# Mutating a minibinder against the bacterial arginine repressor

Target, the bacterial arginine repressor: MSERDRLSVLADLIRKERISNQMELKEHLLAHGYETTQSSISRDLKKLGVVKVDGAYKTPSIAPGESSKVDRLDAVTAGDNMIVLRTGPGNANRAAVIIDRANLSGLLGTIAGDDTIFCAVANRQEQAKVLKKIFTLFE

Starting minibinder: SSEAEKLLGRLMIAMLEALIEYGERLIEYYEREKPRAKDPERIDRILARARRFVRAVKRLRDAARRRQ

This is the structural model for those sequences.
């Protein structure tokens, strides 16, 4: 199993489960077929930039050496001028960078919080077009 | 313009104003964080995007006010 595959599994586990210590993490890895040592886990956590917050492990929204795919993107419209995108926690800035780099016609600008992106459009016709293009980017 | 249409216009303007305020607070936060940031160039990119967003929403708000 490659280091990239192991790091991706580890990051995914930390995002999906509330894990409070290395023993719990080792148990989850074993359940997925990865036998590990504490020194290996410690090294992997450092590579991912994992920290403890409120007694649980957390990863950055985009960790070094991990795939940058956005897990989920939900959208609602607001009036004629806004698209509100919902991401997983910590993923909004990454998604907004992807959207900005696509340079979508009709998108006037974006602003990202932790799990929400606000996208400004000129009118309802552009709102519909831009929304469709955004979801195409994340297919 | 009917009473309902005037009310909807005022609600849209209020929403745009709230988004401007949100964007300005985010700009203030990142401006304050930049001197201590490990990657200040990333902060600059966030600020540029937020400032562009605020400018765009202000133009939309001003256009909406003119239609009132």
């Amino acid at each position: 199993m490659s280091e990239r595959d192991r790091l991706s599994v580890l990051a995914d586990l930390i995002r999906k489960e509330r894990i409070s210590n290395q023993m719990e993490l080792k148990e989850h890895l074993l359940a997925h077929g990865y036998e590990t040592t504490q020194s290996s886990i410690s090294r992997d956590l450092k590579k991912l930039g994992v920290v403890k917050v409120d007694g649980a492990y957390k990863t950055p929204s985009i960790a070094p050496g991990e795939s940058s795919k956005v897990d989920r993107l939900d959208a609602v419209t607001a009036g004629d001028n806004m698209i509100v995108l919902r991401t997983g926690p910590g993923n909004a800035n990454r998604a907004a960078v992807i959207i900005d780099r696509a340079n979508l016609s009709g998108l006037l600008g974006t602003i990202a919080g932790d799990d929400t992106i606000f996208c400004a459009v000129a009118n309802r016709q552009e709102q519909a077009k831009v929304l469709k293009k955004i979801f195409t980017l994340f297919e | 313009s009917s009473e309902a249409e005037k009310l909807l216009g005022r609600l849209m303007i209020a929403m745009l104003e709230a988004l401007i305020e949100y964007g300005e607070r985010l700009i203030e936060y990142y401006e304050r964080e930049k001197p201590r940031a490990k990657d200040p160039e990333r902060i600059d990119r966030i600020l540029a995007r937020a400032r562009r967003f605020v400018r765009a929403v202000k133009r939309l708000r001003d256009a909406a006010r003119r239609r009132q």

All structures and outcomes here were computed with a structure prediction model rather than measured, and real binding may differ.

## Round 1: binder position 16

Isoleucine in place of Leu16, in the binder's first helix, ranked worse than the starting design, which remained the parent sequence. Isoleucine branches close to the backbone and generally suits helices less well, but neither design was placed reliably on the target, so no contact explained the result.

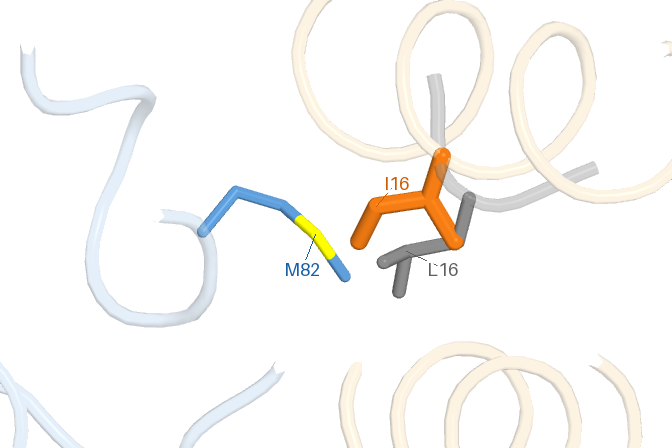
Isoleucine (orange) in place of binder Leu16 (gray), with target Met82 (blue). Dashes in these pictures mark polar contacts in a single prediction; the text follows the consensus of the predictions, so the two can differ.

## Round 2: binder position 49

Aspartate in place of Arg49, in the second helix, was disfavored by the calculation. A long, positive side chain became short and negative. With the docking uncertain before and after, the cause stayed unclear.

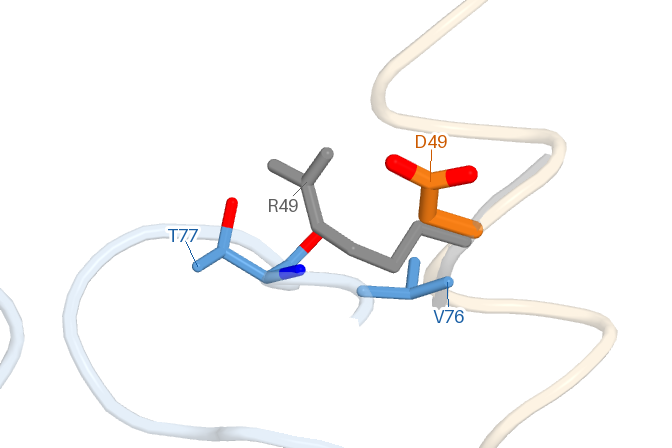
Aspartate in place of binder Arg49, with target Val76 and Thr77 and the old binder overlaid on the new pose.

## Round 3: binder position 60

With methionine in place of Leu60, in the second helix, the design ranked worse. The side chain stayed hydrophobic and became more flexible, but there were no dependable contacts to compare.

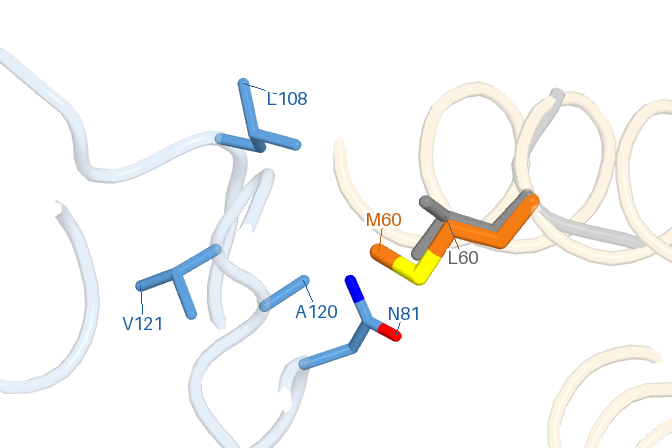
Methionine in place of binder Leu60, with target Asn81, Leu108, Ala120 and Val121 and the old binder overlaid on the new pose.

## Round 4: binder positions 26 and 49

The calculation disfavored valine in place of Leu26 together with histidine in place of Arg49. One mutation shortened a first-helix hydrophobic residue, and the other largely removed a positive charge. Neither complex was predicted clearly enough to suggest which mattered.

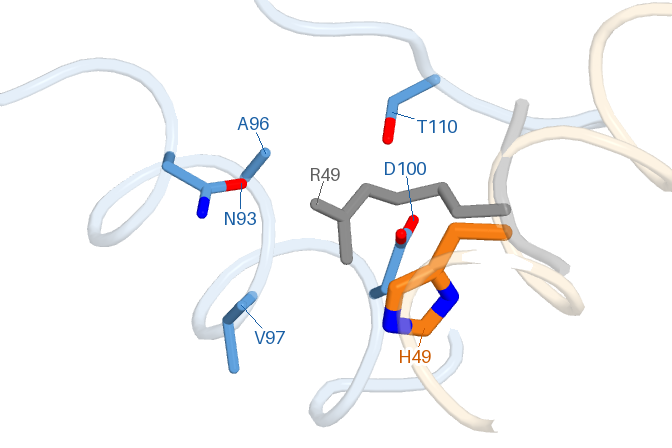
Histidine in place of binder Arg49, with target Asn93, Ala96, Val97, Asp100 and Thr110.

## Round 5: binder position 12

Glutamate in place of Met12, in the first helix, ranked better and gave the new parent sequence. The binder now had a credible position on the target, with Glu12 just grazing target Asn81. A polar side chain may suit that loop amide better than methionine, though so faint a contact hardly explained the gain.

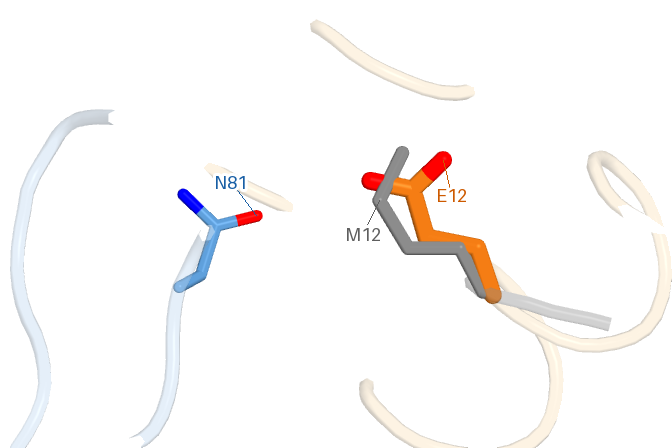
Glutamate in place of binder Met12, with target Asn81.

## Round 6: binder position 53

Glutamate in place of Phe53 ranked far worse. In the parent sequence, this second-helix ring lay against Met82, Thr110, Ile111, Phe118 and Ala120 on the target's strands. The variant no longer docked convincingly, probably because burying a charge on that largely hydrophobic surface is costly.

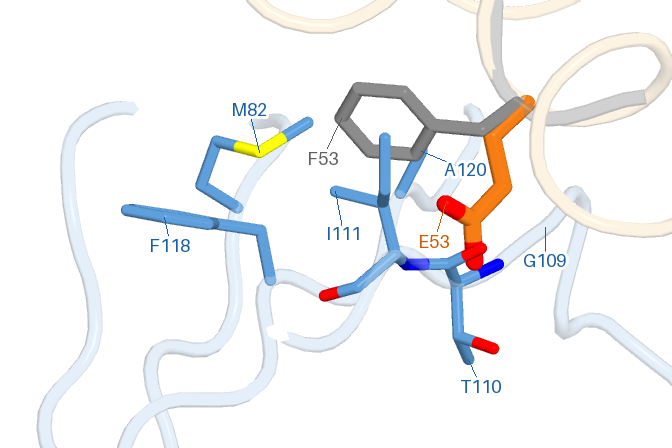
Glutamate in place of binder Phe53, overlaid on the earlier pose, with target residues including Met82, Ile111 and Phe118.

## Round 7: binder positions 12 and 50

Alanine in place of Glu12, combined with isoleucine in place of Ala50, was disfavored. Binder Glu12 had brushed target Asn81, and binder Ala50 had nestled against target Ile111; afterward the placement was uncertain. Losing the polar group or crowding a close fit could each have been responsible.

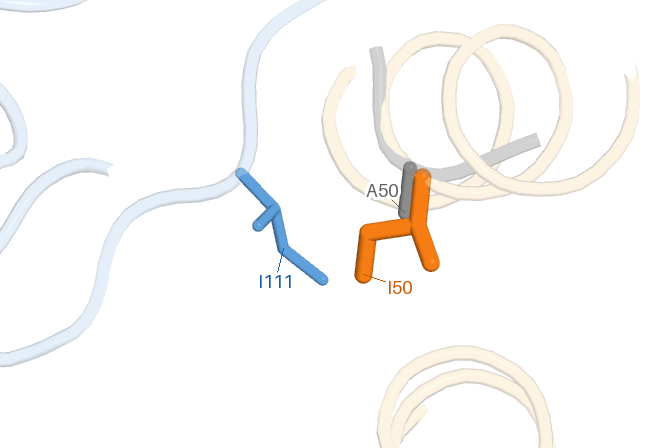
Isoleucine in place of binder Ala50, with target Ile111.

## Round 8: binder positions 49 and 50

With leucine in place of Arg49 and serine in place of Ala50, the design ranked far worse. These neighbors had rested on target Thr110 and Ile111, respectively, and the variant lacked a reliable interface. The lost charge may have mattered, as may a hydroxyl set against a hydrophobic side chain.

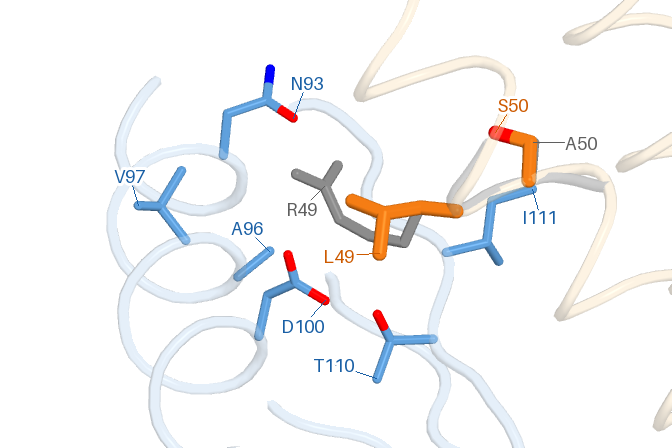
Leucine and serine in place of binder Arg49 and Ala50, overlaid on the earlier pose, with target residues including Asp100, Thr110 and Ile111.

## Round 9: binder positions 49 and 52

Lysine in place of Arg49, paired with phenylalanine in place of Arg52, was strongly disfavored. Binder Arg49 had leaned on target Thr110, while binder Arg52 had only skimmed target Leu108. The variant could not be positioned with confidence. Since lysine kept the charge at 49, either arginine's shape there or the change at 52 probably mattered.

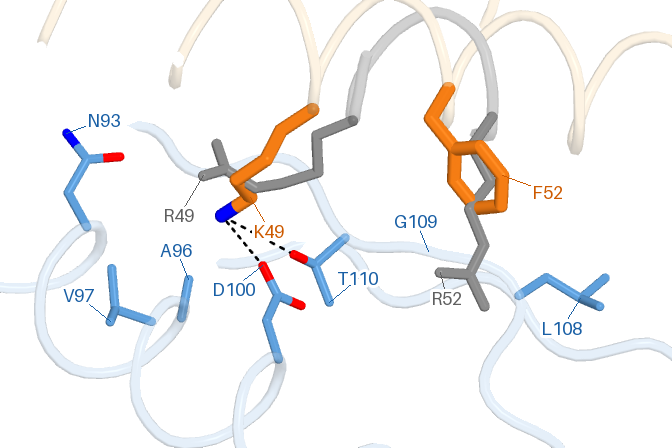
Lysine and phenylalanine in place of binder Arg49 and Arg52, with target residues including Asp100, Leu108 and Thr110.

## Round 10: binder positions 52 and 56

A variant with tyrosine in place of Arg52 and lysine in place of Ala56 ranked far worse. Both second-helix residues had met target Leu108, the arginine marginally and the alanine closely. No trustworthy docking remained, perhaps because a long, charged lysine fitted poorly beside the leucine, or because an aromatic ring was unsuitable at 52.

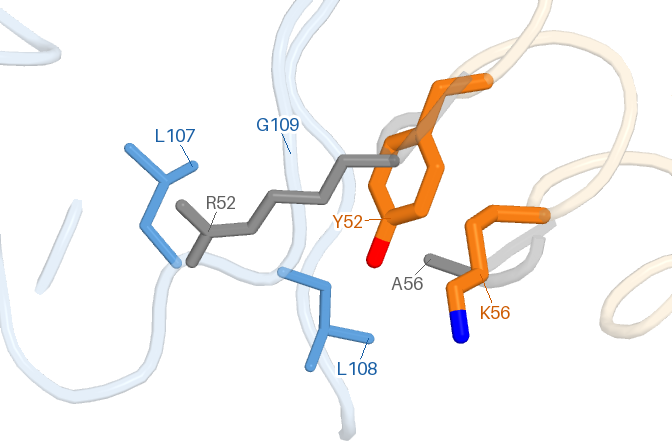
Tyrosine and lysine in place of binder Arg52 and Ala56, with target Leu107, Leu108 and Gly109.

## Round 11: binder positions 19 and 49

Threonine in place of Leu19, along with serine in place of Arg49, ranked worse. Binder Leu19 had covered target Met82 and Phe118 from the first helix, and binder Arg49 had met target Thr110. The smaller, polar replacements probably covered less of that surface, and the predicted arrangement became unreliable.

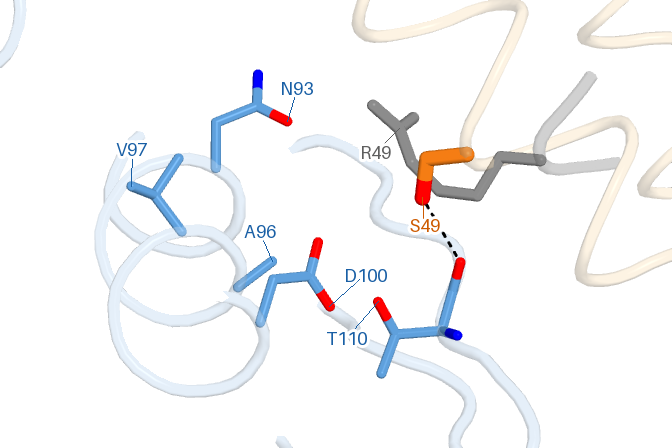
Serine in place of binder Arg49, with target Asn93, Ala96, Val97, Asp100 and Thr110.

## Round 12: binder positions 15 and 53

Arginine in place of Met15 and tryptophan in place of Phe53 were together favored by the calculation, and both entered the parent sequence. Binder Arg15 lay against target Ala78, as methionine had. Binder Trp53 kept the contacts with target Met82, Thr110, Ile111 and Phe118, exchanged Ala120 for Gly109, and formed a hydrogen bond to the target backbone at Phe118.

Elsewhere, binder Tyr22 lost contact with target Ile111, and binder Ala56 with target Leu108. Tryptophan offers both a broad hydrophobic face and a ring NH that can donate a hydrogen bond. That made it a plausible source of the gain, although neither mutation was tested alone.

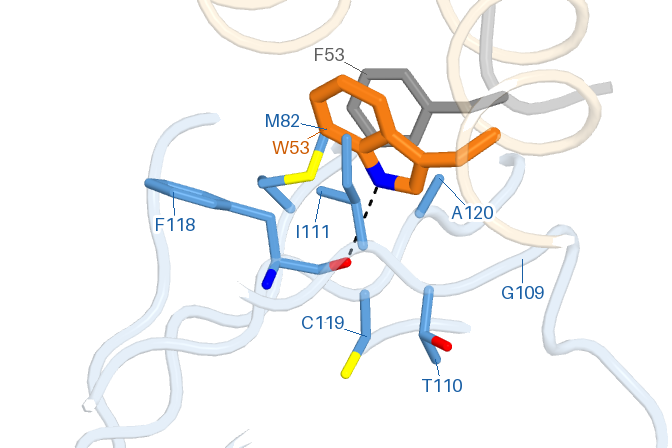
Tryptophan in place of binder Phe53, with target residues including Met82, Gly109, Ile111 and Phe118.

## Round 13: binder positions 15 and 50

Phenylalanine in place of Arg15, with leucine in place of Ala50, ranked far worse than the new parent sequence. The original residues had sat against target Ala78 and Ile111, respectively, whereas the variant had no dependable placement. As in round 7, extra bulk at 50 may have crowded the interface, but the ring at 15 could also have contributed.

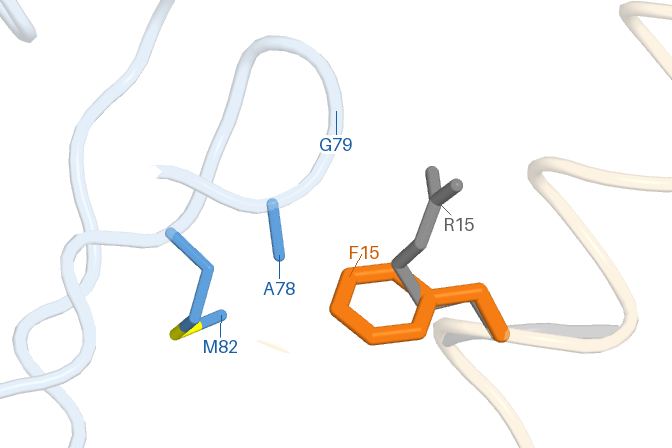
Phenylalanine in place of binder Arg15, overlaid on the earlier pose, with target Ala78, Gly79 and Met82.

## Round 14: binder positions 23 and 42

Serine in place of Gly23 plus asparagine in place of Arg42, one in each helix, was strongly disfavored. Binder Gly23 had made only glancing contact with target Ile111, as had binder Arg42 with target Asn93, yet the docking became uncertain. Such light contacts did not explain so large a drop, though position 23 may have lacked room for a side chain.

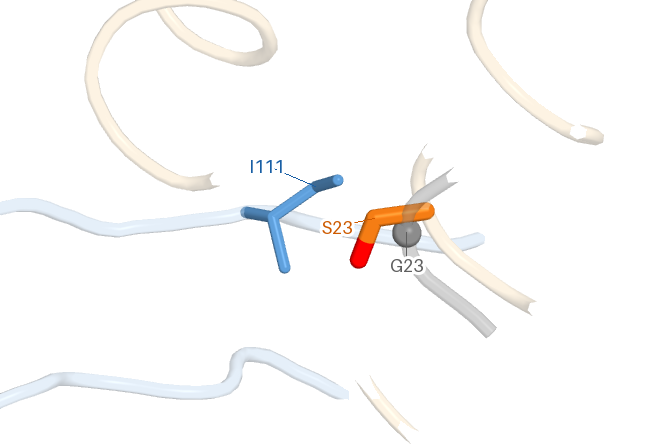
Serine in place of binder Gly23, with target Ile111.

## Round 15: binder positions 52 and 60

With glutamate in place of Arg52 and valine in place of Leu60, the design ranked far worse. Binder Arg52 had just reached target Leu108, and binder Leu60 had pressed against target Asn81 and Leu108. The variant gave no convincing complex. Valine may have been too short, or glutamate may have been repelled by the target's nearby Asp100.

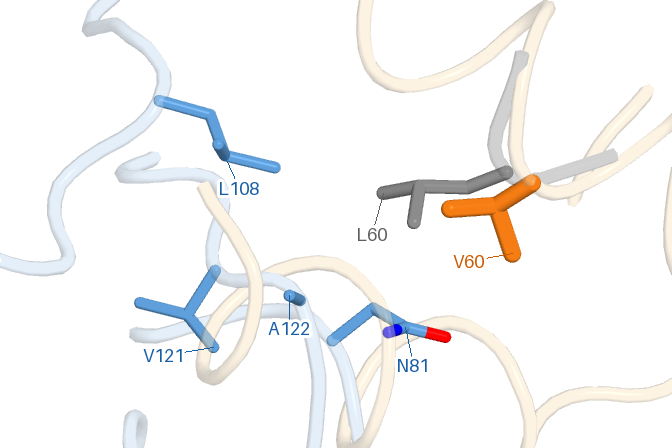
Valine in place of binder Leu60, overlaid on the earlier pose, with target Asn81, Leu108, Val121 and Ala122.

## Round 16: binder position 19

Phenylalanine in place of Leu19 was favored and carried forward. The ring retained leucine's contacts with target Met82 and Phe118 and also reached target Ala78, while binder Arg15 gained a contact with target Gly79. The larger hydrophobic side chain probably filled this patch better, consistent with the poorer ranking of the pair containing threonine in round 11.

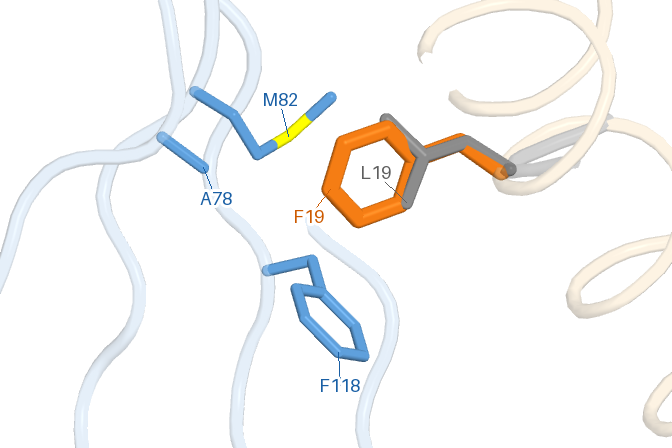
Phenylalanine in place of binder Leu19, with target Ala78, Met82 and Phe118 and the old binder overlaid on the new pose.

## Round 17: binder positions 8 and 12

Glutamate in place of Leu8 and glutamine in place of Glu12 together ranked better, and both were kept. Binder position 8 had no persistent target contact before or after. Binder Gln12 formed a hydrogen bond with target Asn81, which glutamate had only grazed, and binder Leu16 also settled against that asparagine.

Glutamine can both donate and accept hydrogen bonds, which may suit an amide partner. However, glutamate at 8 might have helped the binder's own helix, so the credit could not be divided.

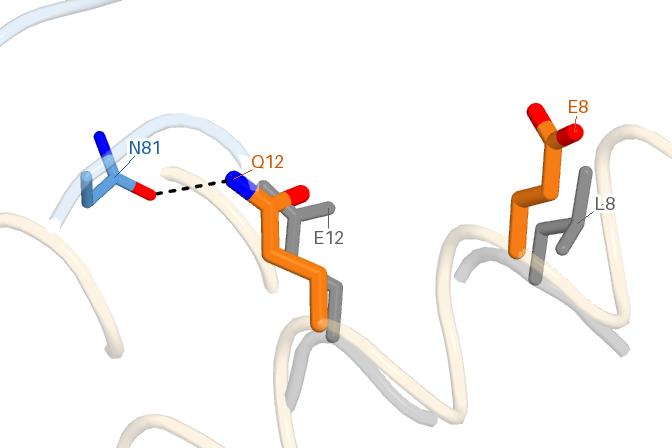
Glutamine in place of binder Glu12 and glutamate in place of binder Leu8, with target Asn81.

## What the predictions favor against this target

The best design came from round 17. It ranked far better than the start, had a confidently predicted interface, and carried Glu8, Gln12, Arg15, Phe19 and Trp53 as its new residues.

Final minibinder: SSEAEKLEGRLQIARLEAFIEYGERLIEYYEREKPRAKDPERIDRILARARRWVRAVKRLRDAARRRQ

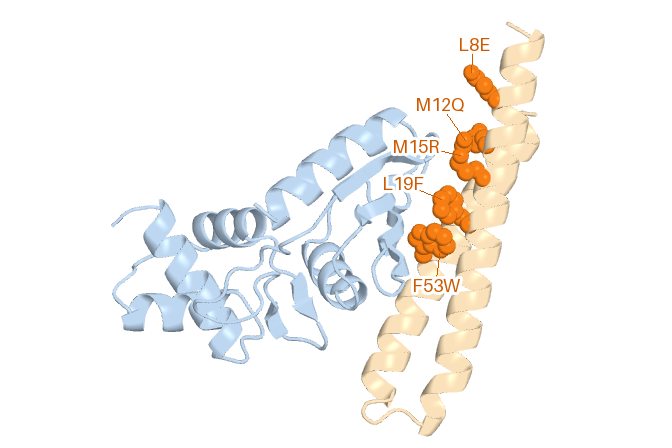
The final complex, with the target pale blue, the binder pale orange and the side chains that differ from the start as orange spheres.

The predictions favor large aromatic side chains over the target's hydrophobic strands around Met82, Ile111 and Phe118. Binder Phe19 and Trp53 filled that role, with tryptophan adding a backbone hydrogen bond. Beside them, binder Tyr22 rested on target Phe118, binder Leu26 and Ala50 on target Ile111, and binder Leu60 on target Asn81, Leu108 and Ala122.

Around this core, the predictions favor matching polar groups. Binder Gln12 hydrogen-bonded to target Asn81, with binder Arg15 and Leu16 lying along the same loop. Binder Tyr30 hydrogen-bonded to target Asn93, which binder Ile46 also contacted. Binder Arg49 and Arg52 both formed salt bridges with target Asp100 in the final model, and every variant that replaced either arginine was disfavored.

The clearest thing to avoid, by the calculation, is a negative charge at binder position 53. The predictions also lean toward keeping the binder's small Gly23, Ala50 and Ala56, and against shortening its hydrophobic side chains at 19, 26 and 60. Those preferences are less certain, because they came from mutations tested in pairs.